# Mutating a minibinder against a Streptomyces oxidase family protein

The target was a pyridoxamine 5'-phosphate oxidase family protein from an unclassified Streptomyces.

Target sequence: MPTDDDRALQLLTSVPFGRVTTSMRAMPFVAPARHFVGADSVVLRMHKGLGYHRACGGSVVTYSADNFGSGERNLWSVQCTGTAQLTAPTPRETALFEAEPQPLQVDSEPFEPVYLRLVPQFVIVHTLDYAVERQVRHAASTII

Starting minibinder: SSRAMNLLMRQLVRVASGLAGASPAKKAELQRRMLDVLREHPGFTDEQLYQRFAREHREVMGRPMDARVRKLAEGFFRG

All structures and binding effects here were predicted computationally, not measured.

## Helix 4 and the front of helix 1

The first candidate combined p.Arg3Tyr in binder helix 1 with p.Phe76Gln in helix 4. Arg3 had formed a salt bridge with target Asp6, while Phe76 lay against target Arg92 and Leu96, with a backbone hydrogen bond to Arg92. The pair was predicted to be severely damaging. No reliable binding pose emerged, perhaps because a charge pair and a nonpolar contact were removed together.

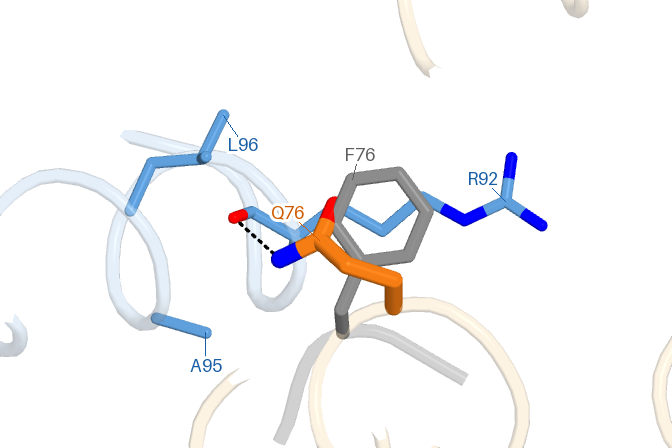
p.Phe76Gln beside target Arg92, Ala95 and Leu96, with the old side chain gray, the new one orange and target residues blue. Throughout, dashed lines are the polar contacts of just the one model drawn; a bond that most other predictions lack is treated as absent in the text.

Next, p.Phe76Tyr changed the same ring, and p.Gly75Val replaced a glycine that grazed target Pro91, Arg92 and Ala95. This was predicted to destabilize the complex greatly, and the binder's placement became uncertain. An added hydroxyl and a branched neighbor may have crowded helix 4.

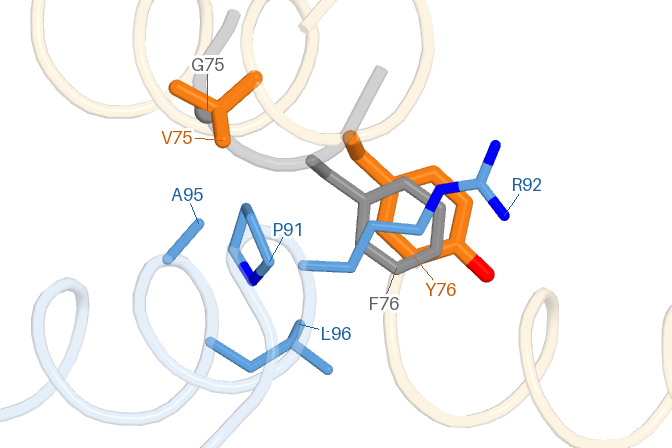
p.Phe76Tyr and p.Gly75Val with target Pro91, Arg92, Ala95 and Leu96.

In helix 1, p.Gln11Ile came with p.Arg14Leu. Gln11 had touched target Thr13, Phe36 and Val37 and hydrogen-bonded to the Val37 backbone, while Arg14 bonded to the backbone of target Ser14. The predicted effect was strongly deleterious. Neither hydrocarbon side chain can make those bonds, which could explain the lack of a dependable pose.

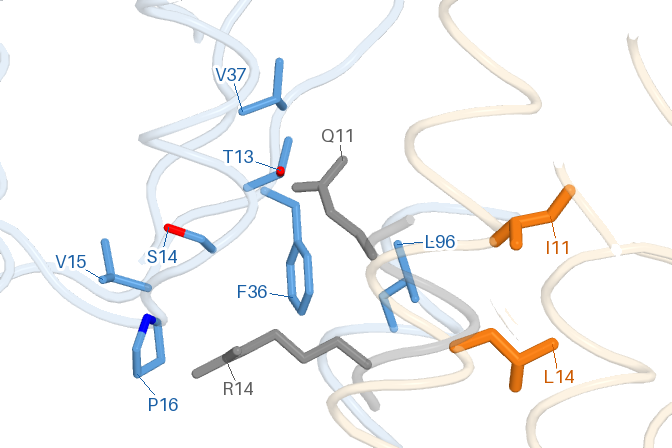
p.Gln11Ile and p.Arg14Leu overlaid on the earlier pose, near target Thr13, Ser14, Phe36 and Val37.

Another candidate enlarged two side chains: p.Leu19Phe, where helix 1 met target Ala99, and p.Phe76Trp, over target Arg92 and Leu96. It was predicted to be highly damaging and could not be placed with confidence. The larger rings possibly lacked room.

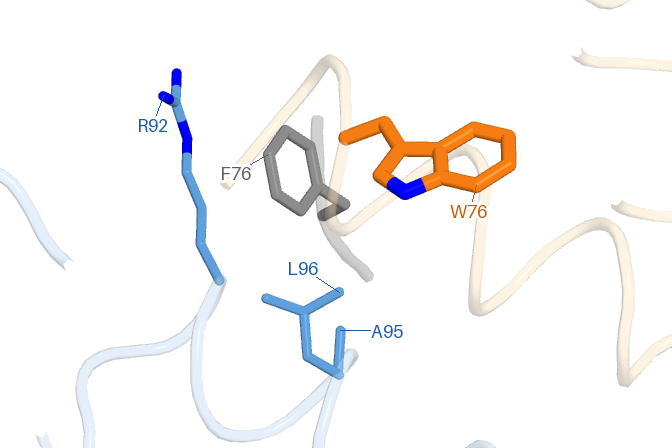
p.Phe76Trp overlaid on the earlier pose, near target Arg92, Ala95 and Leu96.

With p.Arg3Gly and p.Ala4Val, the mutations fell on the partner of target Asp6 and an alanine resting on target Ala39. They were predicted to be deleterious, though less so than the earlier pairs. Val4 still touched target Ala39 and binder Arg10 gained target Gln10, but Gly3 made no lasting contact. The lost salt bridge and glycine's low helix propensity were plausible costs.

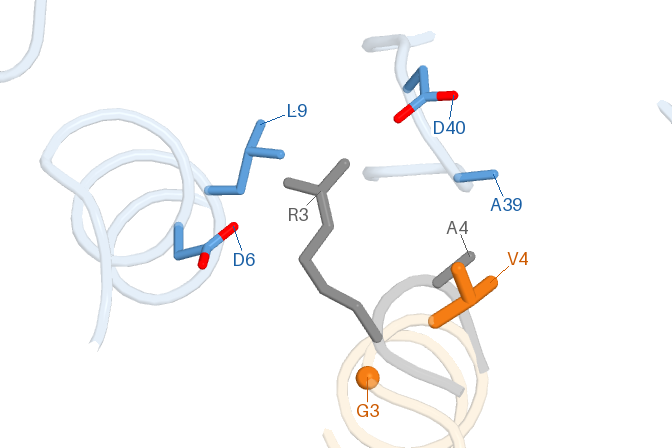
p.Ala4Val and p.Arg3Gly with target Asp6, Leu9, Ala39 and Asp40.

## The patch around target Leu96

Binder Leu72 covered target Ala95, Leu96 and Ala99, next to the Phe76 site. Combining p.Leu72Arg with p.Phe76Leu was predicted to destabilize the complex severely. The pose was unresolved, but a positive charge on a nonpolar patch near target Arg92 seemed the likelier problem.

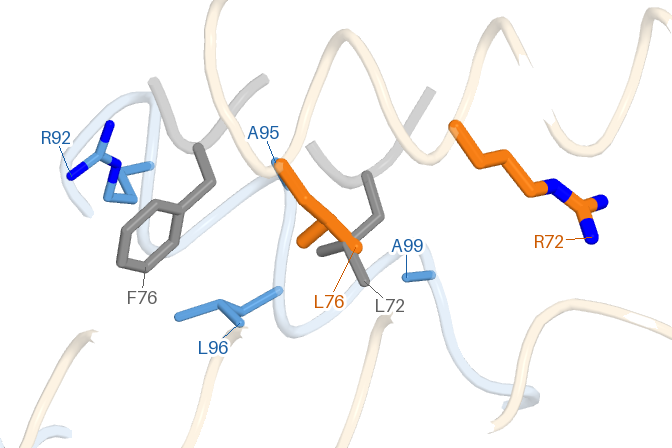
p.Phe76Leu and p.Leu72Arg with target Arg92, Ala95, Leu96 and Ala99.

The pair p.Gln11Phe and p.Phe76Val altered the glutamine bonded to target Val37 and the ring on target Leu96. It was predicted to be very damaging, and no convincing pose formed. Phenylalanine cannot replace the amide's hydrogen bond, and valine may have been too short.

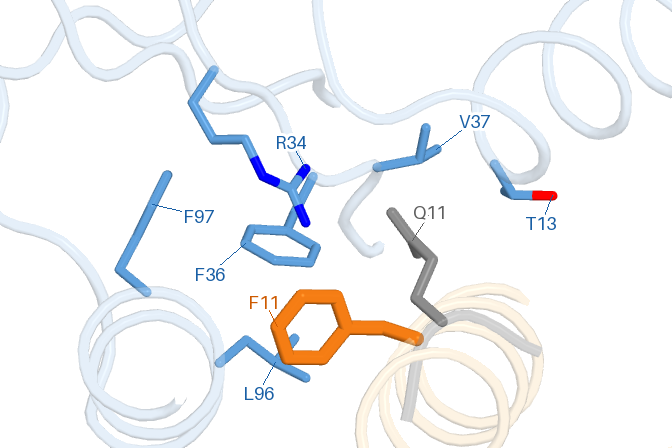
p.Gln11Phe overlaid on the earlier pose, near target Thr13, Phe36, Val37 and Leu96.

The starting design, still the running best, then received p.Leu12Val in helix 1 and p.Gly75Asp in helix 4. Leu12 had only brushed target Leu96, as Gly75 had target Pro91, Arg92 and Ala95. This candidate was predicted to be beneficial and became the running best. Val12 settled against target Leu96, Asp75 against target Ala95, and binder Arg10 against target Gln10. Valine may have fitted more snugly, and replacing glycine may have steadied the helix, but neither mutation was tested alone.

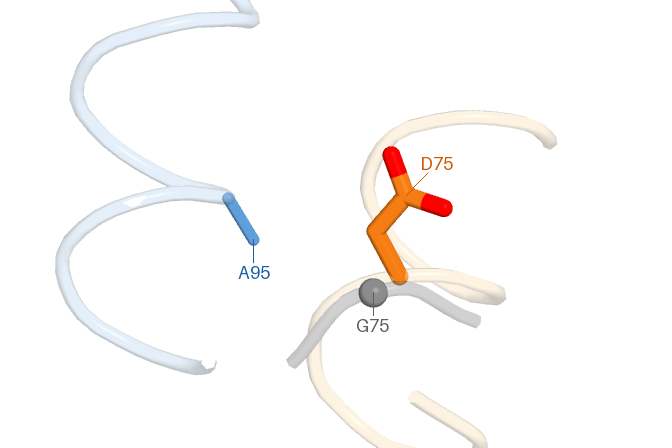
p.Gly75Asp beside target Ala95.

On that background, p.Leu7Ile changed a helix 1 leucine touching target Leu9, Gln10 and Thr13, while p.Val12Gln replaced the new contact with target Leu96. The prediction was strongly deleterious, without a trustworthy pose. A polar amide probably suited Leu96 poorly, and isoleucine's branching may have disturbed the helix.

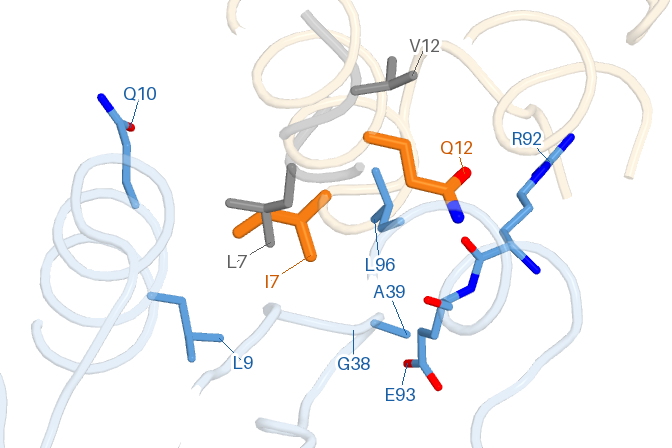
p.Leu7Ile and p.Val12Gln overlaid on the earlier pose, near target Leu9, Gln10, Arg92 and Leu96.

Then p.Phe76Leu, facing target Arg92 and Leu96, was paired with p.Phe77Tyr, at a helix 4 position with no persistent target contact. Together they were predicted to stabilize the complex, and both joined the running best. Leu76 preserved the packing and backbone hydrogen bond, while Tyr77 just reached target Arg92.

Helix 1 contacts shifted too. Binder Leu7 traded target Thr13 for Ala39, binder Leu8 met target Arg92, and binder Arg14 bonded to the target Thr13 backbone. Binder Ala4 and Met5 lost their packing against target Ala39 and Arg92, respectively. The gain may have come from this reseating, and it suggested that Arg72 had been the main liability in the earlier Leu76 candidate.

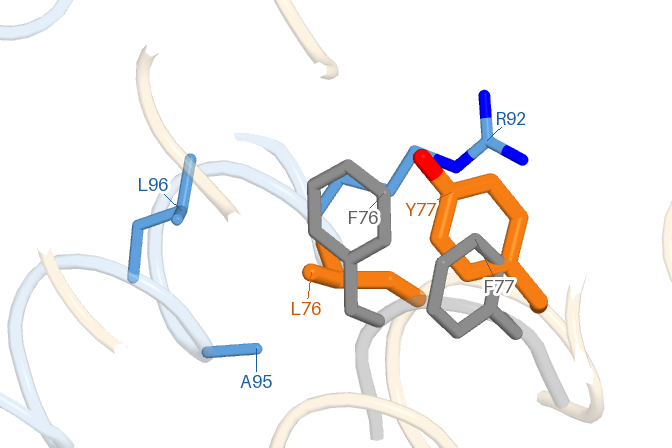
p.Phe76Leu and p.Phe77Tyr with target Arg92, Ala95 and Leu96.

## The center and edges of the interface

The next mutations were p.Ala4Ser, at an alanine now only skimming target Ala39, and p.Gly21Asp, in a binder loop without regular target contact. They were predicted to be severely damaging, leaving the pose undefined. The contacts did not explain this, though the loop may have needed glycine's flexibility.

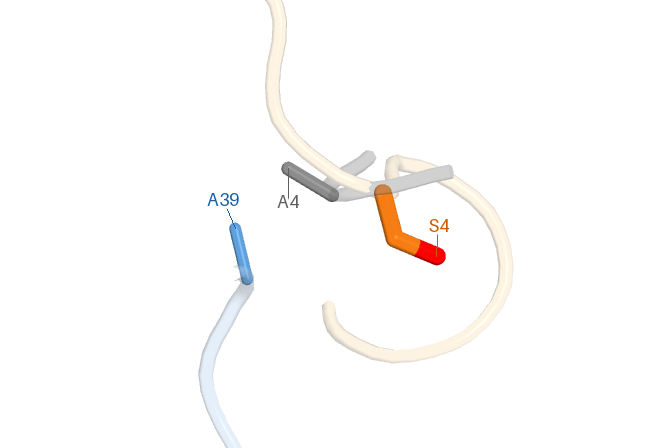
p.Ala4Ser beside target Ala39.

Binder Val15 in helix 1 sat against target Phe36, Ala99 and Glu100, and binder Leu72 against target Ala95, Leu96 and Ala99. Introducing p.Val15Thr and p.Leu72Phe was predicted to destabilize the complex sharply. With no secure pose to inspect, a buried hydroxyl and an oversized ring were both possible causes.

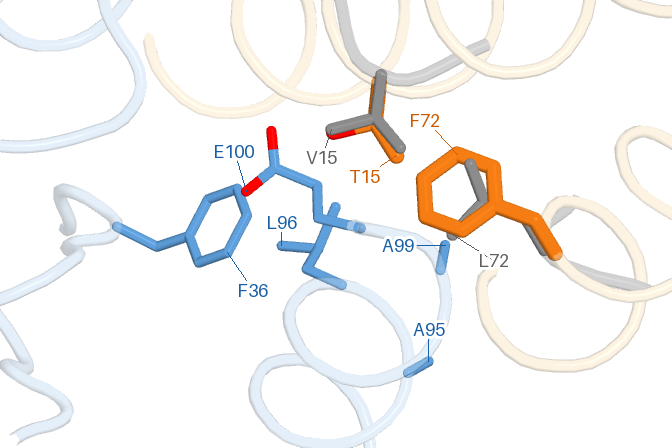
p.Val15Thr and p.Leu72Phe overlaid on the earlier pose, near target Phe36, Leu96, Ala99 and Glu100.

In another candidate, p.Gln11Leu replaced the hydrogen-bond partner of target Val37, and p.Asp75Met the aspartate on target Ala95. The result was predicted to be highly deleterious, and the binder had no clear placement. Losing the glutamine's backbone bond was again a reasonable suspect.

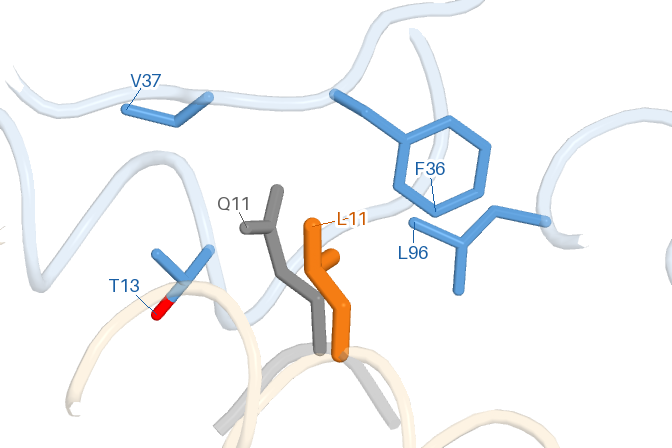
p.Gln11Leu overlaid on the earlier pose, near target Thr13, Phe36, Val37 and Leu96.

## Along the target's N-terminal helix

Binder Arg10 lay across target Gln10 and Thr13. Its mutation p.Arg10Met came with p.Ala4Ser, at the light contact with target Ala39. The pair was predicted to be neutral, so the running best stayed. Both new residues kept the old contacts, suggesting that position 10 relied on side-chain length more than charge. Tolerance of Ser4 also pointed toward Asp21 as the earlier problem.

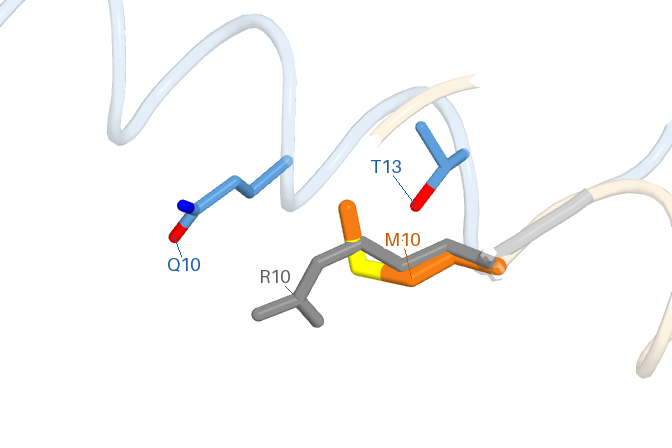
p.Arg10Met with target Gln10 and Thr13.

The same arginine over target Gln10 and Thr13 was shortened by p.Arg10Ala, alongside p.His41Asn in a binder loop with no sustained target contact. This was predicted to be very damaging and gave no credible pose. Alanine probably could not span the site, although an effect of Asn41 on the fold remained possible.

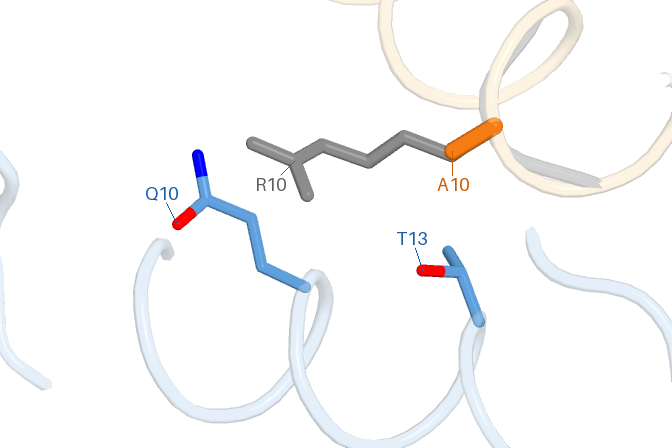
p.Arg10Ala with target Gln10 and Thr13.

Next came p.Gln11Met and p.Arg14Ser. Gln11 still bonded to target Val37, while Arg14 now bonded to target Thr13, touched target Ser14, Val15 and Pro16, and formed a salt bridge with target Glu100. A large destabilization was predicted. The pose became unreliable, plausibly because methionine lacks the amide and serine lacks arginine's reach and charge.

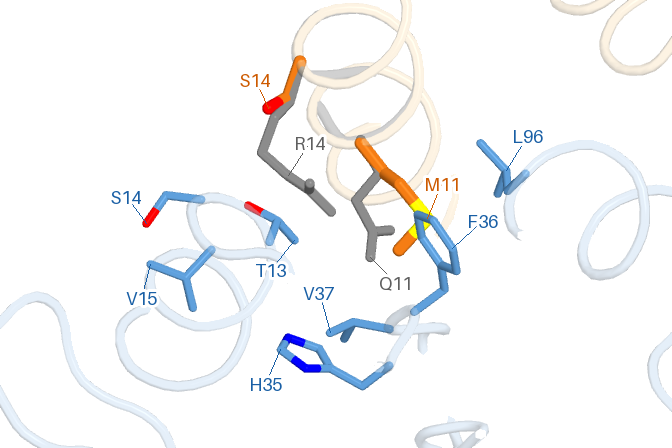
p.Gln11Met and p.Arg14Ser overlaid on the earlier pose, near target Thr13, Ser14, Phe36 and Val37.

The mutations p.Arg3Val and p.Arg10Thr replaced two helix 1 arginines. Arg3 had paired with target Asp6 and hydrogen-bonded to the target Ala39 backbone, while Arg10 covered target Gln10 and Thr13. The candidate was predicted to be strongly deleterious, with no well-defined pose. Short, beta-branched residues likely sacrificed both reach and helix stability.

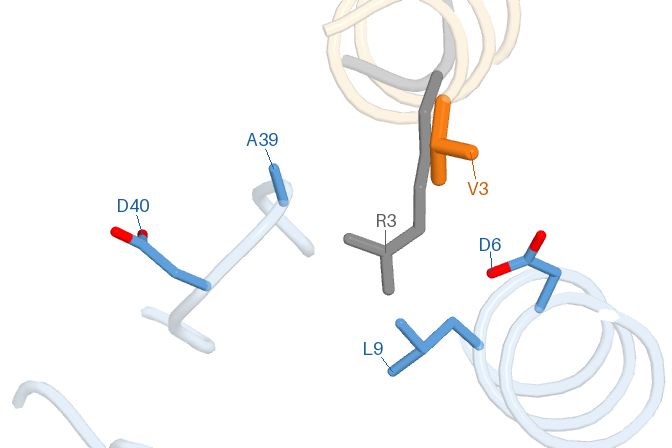
p.Arg3Val with target Asp6, Leu9, Ala39 and Asp40.

## The whole interface

The best design overall carried p.Leu12Val, p.Gly75Asp, p.Phe76Leu and p.Phe77Tyr. Together these were predicted to stabilize the complex greatly relative to the start, with a confidently modelled interface.

Its sequence: SSRAMNLLMRQVVRVASGLAGASPAKKAELQRRMLDVLREHPGFTDEQLYQRFAREHREVMGRPMDARVRKLAEDLYRG

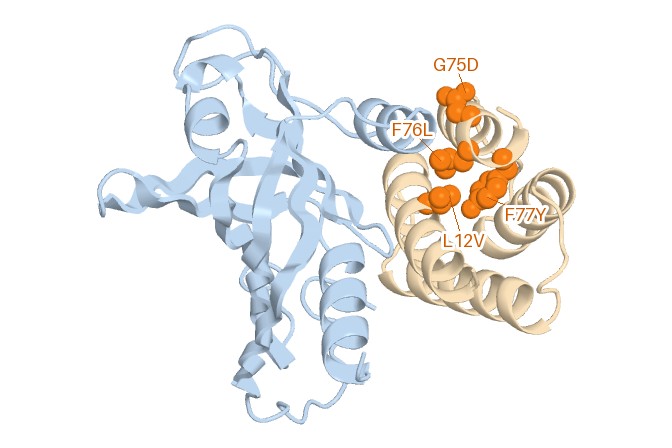
The final complex, with the target pale blue, the binder pale orange and side chains differing from the start as orange spheres.

The predictions favor a binder whose helix 1 offers long polar side chains: Gln11 for the target Val37 backbone, Arg14 for the target Thr13 backbone and Glu100, and Arg3 for target Asp6. Between them, they favor Leu7 for packing and a long residue at position 10, either arginine or methionine.

Around target Leu96 and Ala99, they favor moderately sized aliphatic residues: binder Val12, Val15, Leu72 and Leu76. At the rim, binder Asp75 meets target Ala95, while binder Leu8, Tyr77 and a salt bridge from Asp46 flank target Arg92.

Because mutations came in pairs, these position-by-position preferences are inferences. With that caution, the predictions argue against removing the polar anchors, shortening position 10, putting charge, polarity or larger rings onto the nonpolar patch, or assuming that loop residues without target contacts are free to change.